Side-chain swaps in a minibinder against an Actinomycetota transferase

The target was a transferase from Actinomycetota, possibly a single domain of it: MCRVTGGGSSIPEVQELLATLVASKPGGRIAEMGTAFGAGARAIAEALPADATFVTVEPDPARYAEASAALARTRAEVVNARWEDVLPARGPFDLIFFDGGTRGETFELAISLLAPGGILVKDDLTPGGPVAGDPVREAFFQDQRLVAVEVLTTASTAAIVGVRRP

The starting design was a 63-residue minibinder: NEEFRADLAIALDFVELLRAANRAGIPRPDYEIYVRTRAPDAQGPPGDRGYRIYRFALPNRRR

The predicted pose of the binder on its target:
């Protein structure tokens, strides 16, 4: 089943993946689409290079309030809005933690926000499935703008990482 | 064939990024990474036809 919206908090294995990827982006522009309660955002913020910037966007006001409080002592910019309304004016991004659907205008918009060489990360997949018949894998592995890899984060979970071609 | 090499190079740079983090002492779990590169003549199992599949085990170095 395709996950078109983000779940709750990211798991520790994804947090560590994000920290690794963020640390690789000195001076980079980093975005998270869907802050939730701030676990992914904290992992990103703690790994954020000195010259890099990070914006995380949460449409739900209750989650936004909790995340904003949790992230107050970090360099994360927390915004209460839909990411589609905010991030286009802020891009392009060197890393996006993506929580949108892989169909239609939402995915096209997300890719359009990546800088060349930028990294798009989507979590909460079941590992090991083939590309054909899986909408998320089809979107990432078949898009000519991306080079994608699948990371098995636990025995039962995976993330997909897409790198925008230069 | 040049596109294949470029795609593989990008995927391997990502694998090395994760290995370098491990050498730098950043904690991470064991990962397994599937790289799929386009190979028009690759037969593959149903659903992965047209791809060559590479697997990389990235165990935590402290194990």
């Amino acid at each position: 089943m395709c996950r078109v919206t983000g779940g709750g908090s990211s798991i520790p294995e994804v947090q560590e993946l994000l920290a690794t990827l963020v640390a690789s982006k000195p001076g980079g522009r980093i975005a998270e689409m869907g802050t939730a309660f701030g676990a992914g955002a904290r992992a990103i913020a703690e790994a954020l290079p000195a010259d890099a910037t990070f914006v995380t966007v949460e449409p739900d006001p209750a989650r936004y309030a909790e995340a904003s409080a949790a992230l107050a002592r970090t360099r994360a910019e927390v915004v209460n809005a839909r990411w589609e309304d905010v991030l286009p004016a802020r891009g392009p991004f060197d890393l996006i933690f993506f929580d949108g659907g892989t169909r239609g205008e939402t995915f096209e918009l997300a890719i359009s926000l990546l800088a060349p060489g930028g990294i798009l990360v989507k979590d909460d997949l079941t590992p090991g499935g083939p590309v054909a018949g899986d909408p998320v894998r089809e979107a990432f592995f078949q898009d000519q703008r991306l080079v994608a890899v699948e990371v098995l984060t636990t025995a039962s979970t995976a993330a997909i990482v897409g790198v925008r071609r230069p | 064939n040049e596109e294949f090499r470029a795609d593989l190079a990008i995927a391997l740079d990502f694998v090395e990024l994760l290995r370098a983090a491990n050498r730098a002492g950043i904690p991470r779990p064991d990962y397994e990474i599937y790289v799929r590169t386009r190979a028009p003549d690759a037969q593959g199992p149903p659903g992965d036809r047209g791809y060559r599949i590479y697997r990389f085990a990235l165990p935590n170095r402290r194990r």

All structures and effects on binding reported here were computed, and none was measured.

Trial 1 swapped glutamate 32 to leucine in the binder's first strand, and predicted binding went down. Glu32 had paired its backbone with target Leu152 and rested against that residue. The variant could not be placed reliably on the target, so its contacts offered no explanation. The starting design remained the current lead.

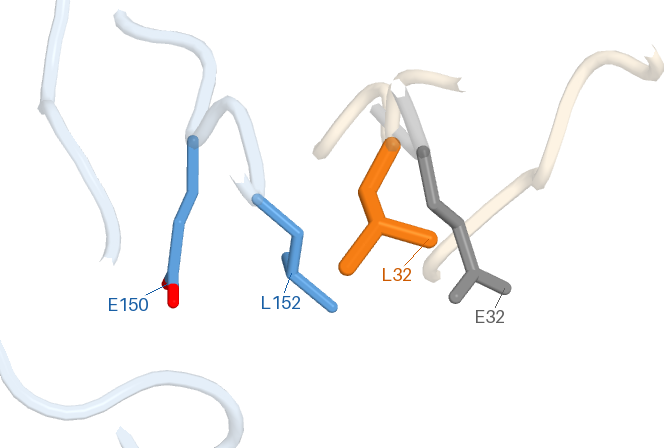
Glutamate 32 to leucine, laid onto the earlier pose, with the old side chain in gray, the new one in orange and target Glu150 and Leu152 in blue. Dashes in these pictures mark polar contacts in a single prediction; only those that persist from model to model count as bonds in the text.

In trial 2, the tyrosine 31 to methionine variant brought no predicted gain or loss and was set aside. From the first strand, Tyr31 had hydrogen-bonded to the backbone of target Glu13 and Leu17 and lain against Val151 and Thr153. Methionine kept only the Val151 contact, suggesting that a sizeable nonpolar side chain could serve here without those bonds.

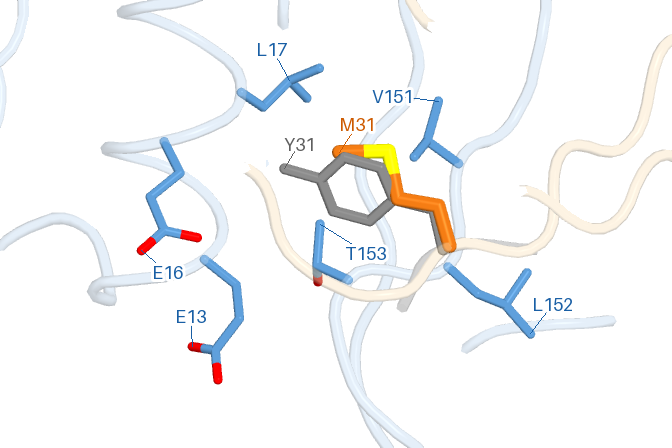
Tyrosine 31 to methionine, with target Glu13, Leu17, Val151 and Thr153.

In trial 3, the binder with proline 29 to histidine was predicted to outbind the current lead, and replaced it. Pro29, in the loop before the first strand, had touched Glu13 and Glu16 on a target helix. Histidine kept both contacts, reached Pro12 and hydrogen-bonded to Glu16. The backbone of binder Arg28 also bonded to Glu16, and binder Leu18 met target Leu17, although binder Ile33 lost its packing with target Val149. Either the polar side chain or a loop freed of proline's rigidity could have helped.

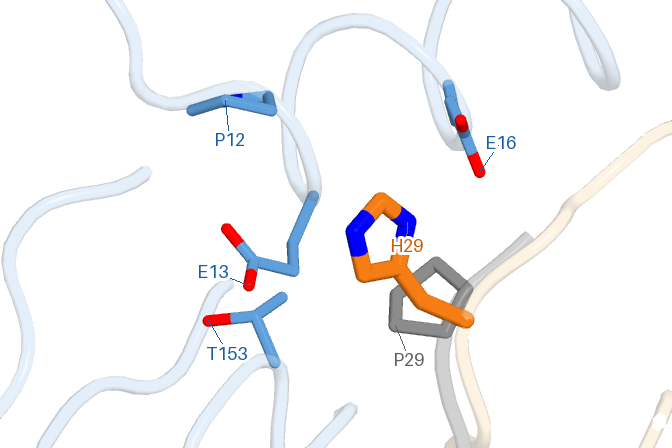
Proline 29 to histidine, with target Pro12, Glu13, Glu16 and Thr153.

For trial 4, arginine 38 to tryptophan, computed binding fell sharply and the swap was rejected. Arg38, in the first strand, had hydrogen-bonded to the backbone of target Asp143 and leaned on Gln144, despite the nearby positive charge of target Arg165. The variant gave no dependable pose. A rigid, bulky ring may have been unable to reach the backbone as the flexible arginine did.

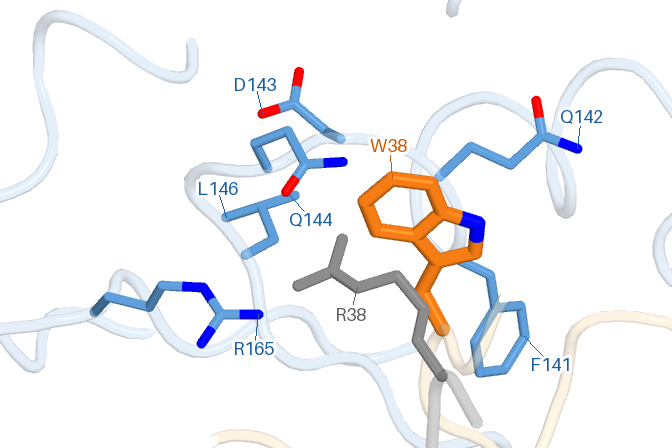
Arginine 38 to tryptophan, laid onto the earlier pose, with target Asp143, Gln144 and Arg165.

The glycine 47 to tryptophan variant of trial 5 was predicted to bind worse and was dropped. Gly47, in the loop between the binder's strands, had formed backbone-to-backbone hydrogen bonds with target Val131 and Ala132. Tryptophan lay against target Pro130 instead, while binder Asp48 lost its hold on Pro130 and Val131 and binder His29 left target Pro12. The close approach of the two loops probably depended on glycine's lack of a side chain.

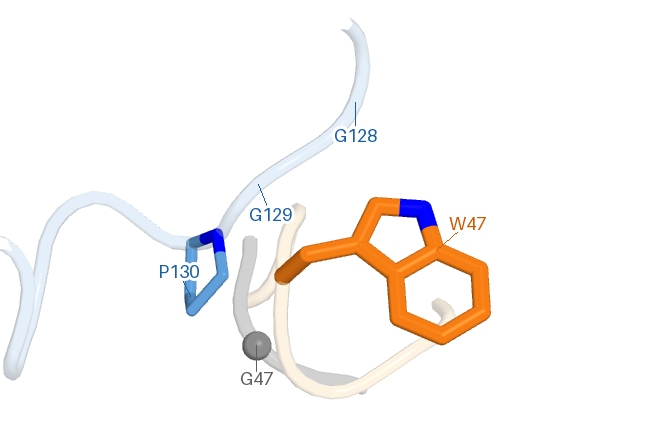
Glycine 47 to tryptophan, with the old binder laid onto the new pose beside target Gly128, Gly129 and Pro130.

In trial 6, the binder with aspartate 7 to serine and phenylalanine 14 to tyrosine fell far short of the current lead in predicted binding. On the binder's helix, Asp7 had formed a salt bridge with target Arg165 and touched Val147, while Phe14 had nestled among target Leu21, Val149, Val151 and Val161. No trustworthy pose emerged. Removing the charge pair and bringing a hydroxyl into a hydrophobic patch were both plausible costs, but the trial did not separate them.

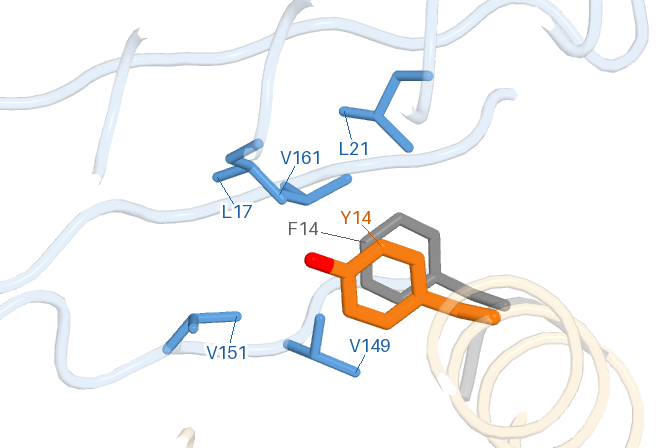
Phenylalanine 14 to tyrosine, with target Leu17, Leu21, Val149, Val151 and Val161.

Trial 7 changed aspartate 48 to tyrosine, and the prediction was weaker binding, so aspartate stayed. This loop residue had rested on target Pro130 and hydrogen-bonded to the Val131 backbone. Tyrosine bonded to the backbone of target Gly128 instead and lay along Gly129 and Pro130, while binder Arg36 lost contact with Val131. The new contacts apparently did not make up for the looser hold on Val131.

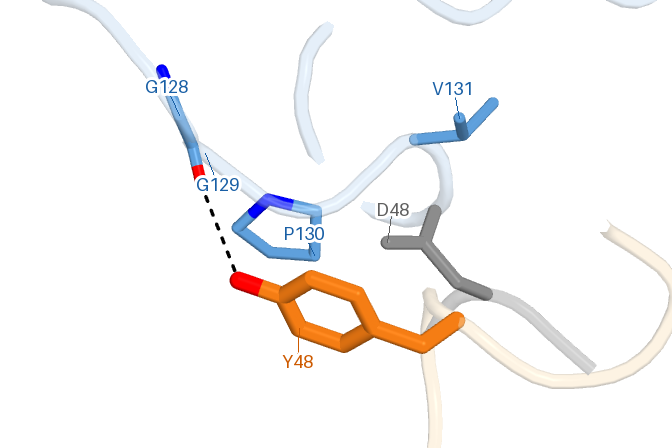
Aspartate 48 to tyrosine, with target Gly128, Gly129, Pro130 and Val131.

The trial 8 variant, isoleucine 33 to methionine with tyrosine 51 to aspartate, was predicted to bind far worse and was discarded. Ile33, in the first strand, had only grazed target Val149, Glu150 and Val151, whereas Tyr51, in the second, had packed against target Val131 and Phe141. The variant's position on the target was uncertain. Putting a charge beside those nonpolar residues may have been costly, although the methionine could also have contributed.

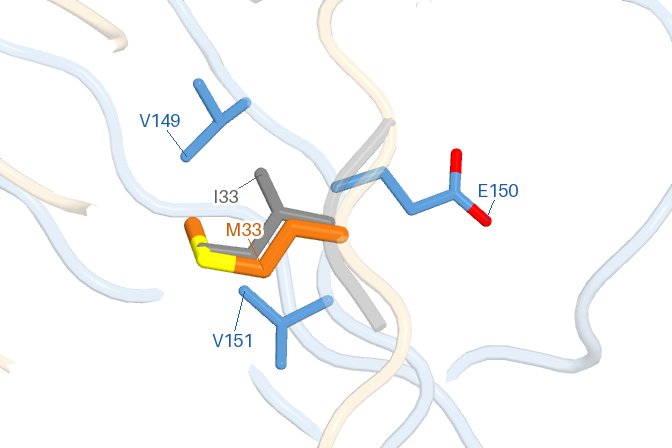
Isoleucine 33 to methionine, with target Val149, Glu150 and Val151.

In trial 9, the binder with proline 27 to leucine was predicted to outbind the current lead by a wide margin, and took its place. Pro27, in the loop after the binder's helix, had scarcely reached target Glu16 and Thr20, whereas leucine packed against Glu16. Binder Leu17 gained contact with target Thr20, binder Leu18 with target Val151, and binder Tyr31 exchanged its hydrogen bond to the target Leu17 backbone for one to Glu16. Binder His29 lost its packing with Pro12 and Glu16. The gain may have reflected a resettling of the loop and helix as well as leucine's own contact.

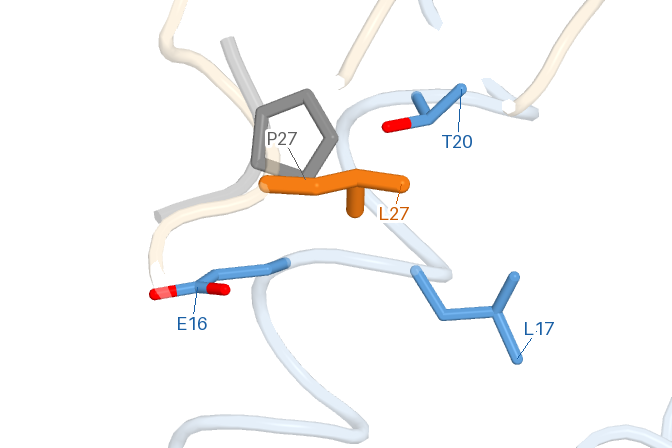
Proline 27 to leucine, with target Glu16, Leu17 and Thr20.

With aspartate 48 to valine in trial 10, modelled binding was down and the swap was not kept. Valine gave up the contacts with target Pro130 and Val131 and merely brushed Ala132. The binder's helix lost contacts with target Thr20 and Val151, although binder His29 and Tyr31 gained some around target Pro12 and Glu16. Together with the tyrosine result, this suggested that position 48 needed a short polar group able to bond to the Val131 backbone.

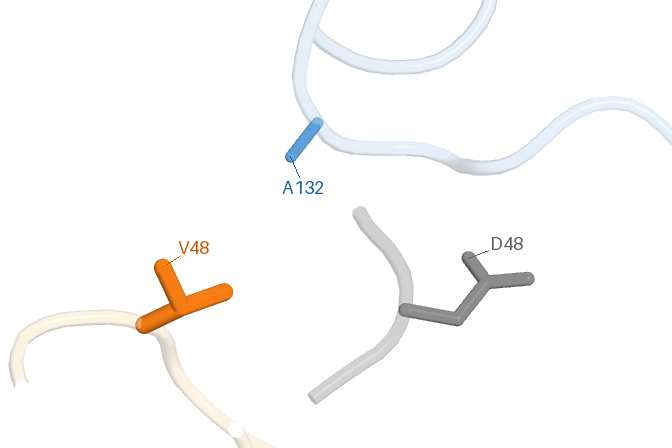
Aspartate 48 to valine, with the old binder laid onto the new pose beside target Ala132.

The trial 11 variant, arginine 36 to isoleucine with proline 46 to serine, showed neither gain nor loss in predicted binding and was not adopted. In the first strand, isoleucine kept the packing against target Val131 and Phe141. It lost arginine's salt bridge to Glu150 and hydrogen bond to the Gly129 backbone, but also removed a like charge near target Arg137. In the loop, Pro46 had skimmed target Pro130, and serine made no lasting contact. Other contacts shifted along the binder's strands, so gains and losses may have cancelled.

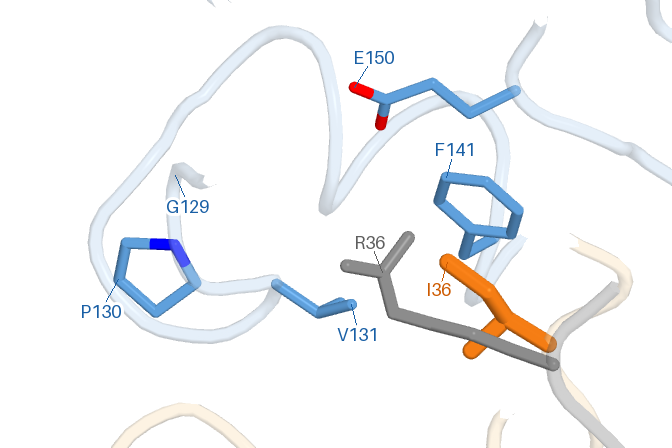
Arginine 36 to isoleucine, with target Gly129, Val131, Phe141 and Glu150.

In trial 12, the binder with tyrosine 34 to isoleucine and threonine 37 to isoleucine surpassed the current lead in predicted binding, and both swaps were carried forward. Ile34 preserved the backbone pairing with target Glu150 and the contact with Leu152, and added packing against Glu150. Ile37 just reached target Val147, where threonine had made no stable contact. Binder Ile33 regained target Val149, and binder Tyr51 gained packing and a hydrogen bond to the backbone at target Phe141. Isoleucine suits an extended backbone and may have seated the first strand better, but neither swap was tested alone.

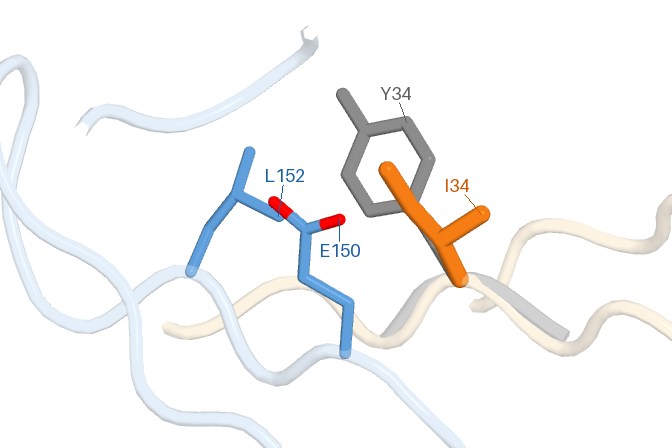
Tyrosine 34 to isoleucine, with target Glu150 and Leu152.

For trial 13, histidine 29 to lysine, predicted binding was flat and histidine was retained. Lysine stayed against target Glu13 but lacked the hydrogen bond to Glu16. That bond therefore seemed dispensable, and the earlier gain at this position may have owed more to removing proline.

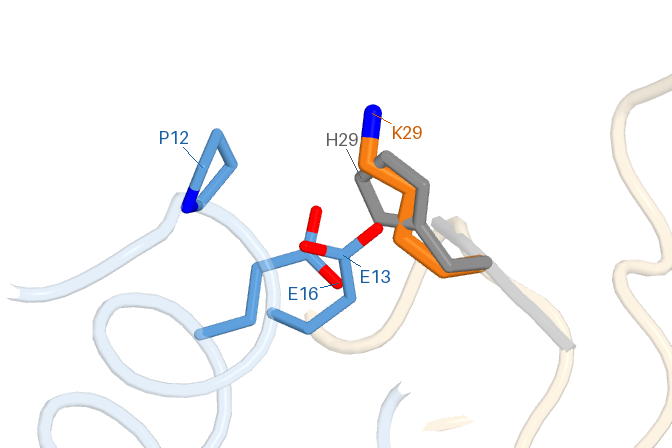
Histidine 29 to lysine, with target Pro12, Glu13 and Glu16.

The arginine 23 to glutamate variant of trial 14 was predicted to bind no better and no worse, leaving the current lead in place. Neither side chain at this helix position made lasting contact with the target, which probably explained why reversing the charge mattered so little.

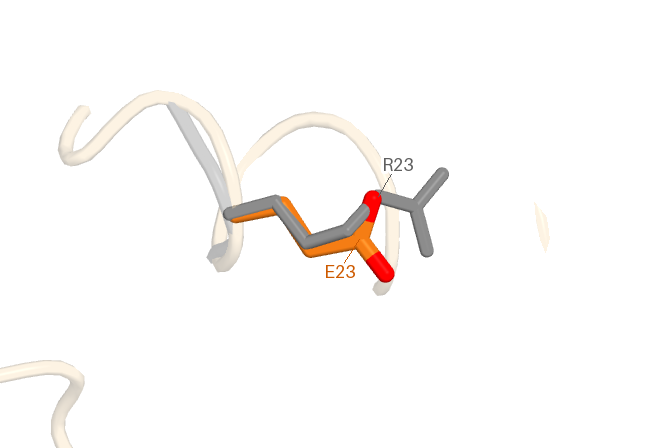
Arginine 23 to glutamate, with no target residue close enough to be drawn.

In trial 15, the binder with isoleucine 37 to valine matched the current lead in computed binding and did not replace it. The shorter side chain lost the faint touch on target Val147, which thus appeared to contribute little.

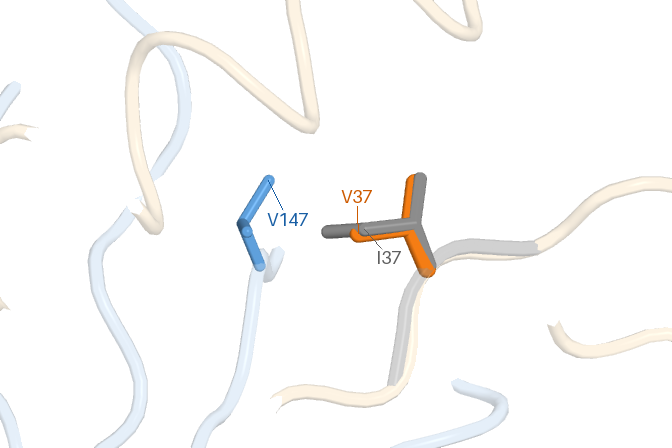
Isoleucine 37 to valine, with target Val147.

Trial 16 swapped phenylalanine 14 to isoleucine, and predicted binding held level, so phenylalanine stayed. Isoleucine kept target Val161 and reached Val163, but lost Leu21, Val149 and Val151. Binder Leu17 picked up target Leu21, while binder Leu18 lost Val151. This hydrophobic patch seemed to accept more than one nonpolar shape.

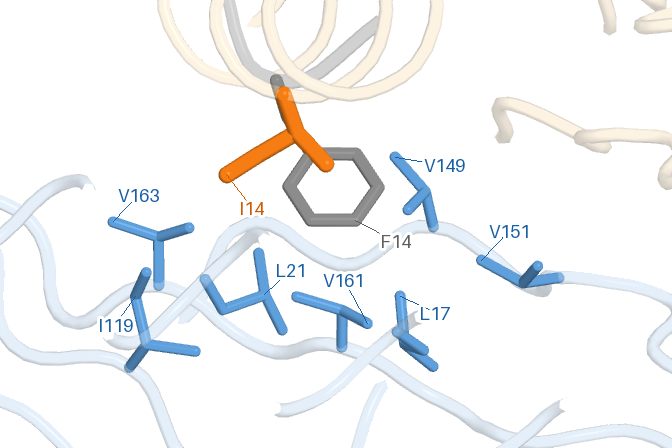
Phenylalanine 14 to isoleucine, with target Leu21, Val149, Val151, Val161 and Val163.

The isoleucine 33 to asparagine variant of trial 17 was expected to bind worse and was dropped. Ile33 had packed against Val149 on the target's strand, whereas asparagine made only glancing contact with Val149, Glu150 and Val151. The hydrogen bonds from binder His29 to target Glu16 and from binder Tyr51 to the target Phe141 backbone also disappeared. A polar amide was probably a poor partner for the valines and may have unsettled the binder's strand.

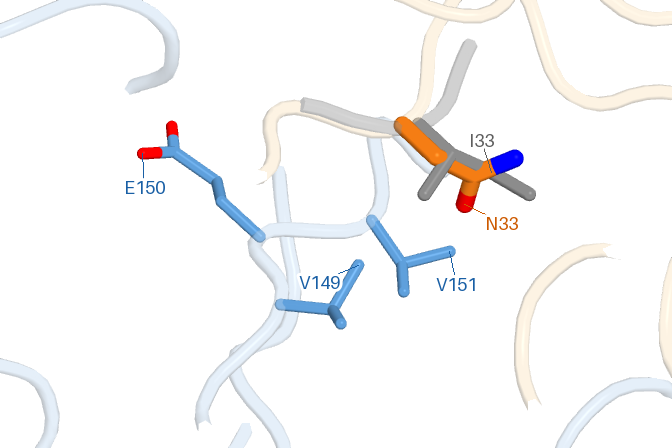
Isoleucine 33 to asparagine, with target Val149, Glu150 and Val151.

In trial 18, the binder with tyrosine 31 to serine and isoleucine 34 to methionine was predicted to underperform the current lead, and neither swap was kept. Serine traded tyrosine's contacts with target Glu13, Glu16 and Thr153 for a hydrogen bond to the Leu152 backbone. Methionine held on to target Glu150 but no longer packed against Leu152. Binder Phe14 and Ile33 also lost target Val151 and Val149, respectively. Thinner packing was a likely cause, though it could not be assigned to either swap.

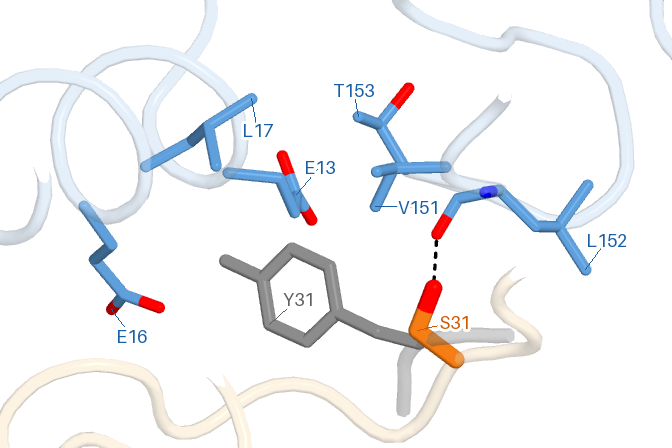
Tyrosine 31 to serine, with target Glu13, Glu16, Leu152 and Thr153.

For trial 19, isoleucine 26 to valine with arginine 28 to lysine, modelled binding was essentially unchanged and the current lead stood. Both loop swaps were conservative. Valine, like isoleucine, only grazed target Glu16 and Thr20, and lysine kept arginine's packing against Glu16 and the hydrogen bond to it, which came from the binder's backbone.

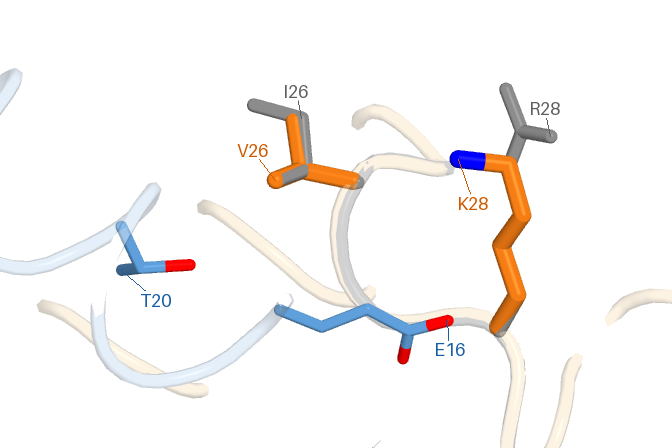
Isoleucine 26 to valine and arginine 28 to lysine, with target Glu16 and Thr20.

The best design overall was that of trial 12, which was predicted to bind far better than the start and had a confidently modelled interface. It carried proline 27 to leucine, proline 29 to histidine, tyrosine 34 to isoleucine and threonine 37 to isoleucine.

Its sequence was: NEEFRADLAIALDFVELLRAANRAGILRHDYEIIVRIRAPDAQGPPGDRGYRIYRFALPNRRR

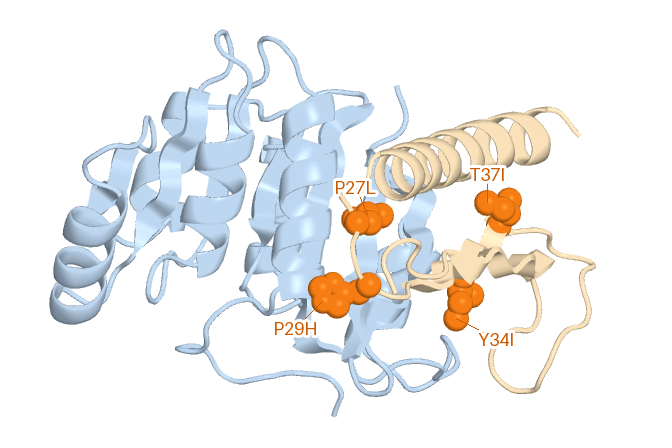
The whole final complex, with the target in pale blue, the binder in pale orange and the side chains that differ from the start as orange spheres.

Overall, the predictions favored a binder whose first strand paired through positions 32 and 34 with the backbone of target Leu152 and Glu150. Along that strand they preferred glutamate to leucine at 32, a nonpolar isoleucine at 33 against target Val149, and isoleucine at 34 together with isoleucine or valine at 37. Facing target Glu13 and Glu16, they favored leucine at 27 and histidine or lysine at 29 over proline, and accepted tyrosine or methionine at 31. On the binder's helix, phenylalanine or isoleucine at 14 covered the target's valine-rich patch, and Asp7 paired with target Arg165. Binder Gly47 and Asp48 held the target loop around Val131, while binder Arg38 and Tyr51 engaged the stretch around Phe141 and Asp143.

The predictions argued against tryptophan at 38 or 47, tyrosine or valine at 48, and asparagine at 33. Serine at 7 with tyrosine at 14, methionine at 33 with aspartate at 51, and serine at 31 with methionine at 34 were also disfavored, though only tested as pairs. They favored keeping the target's nonpolar surfaces covered by nonpolar side chains, and keeping bulky rings out of positions where glycine, aspartate or arginine already bonded to its backbone.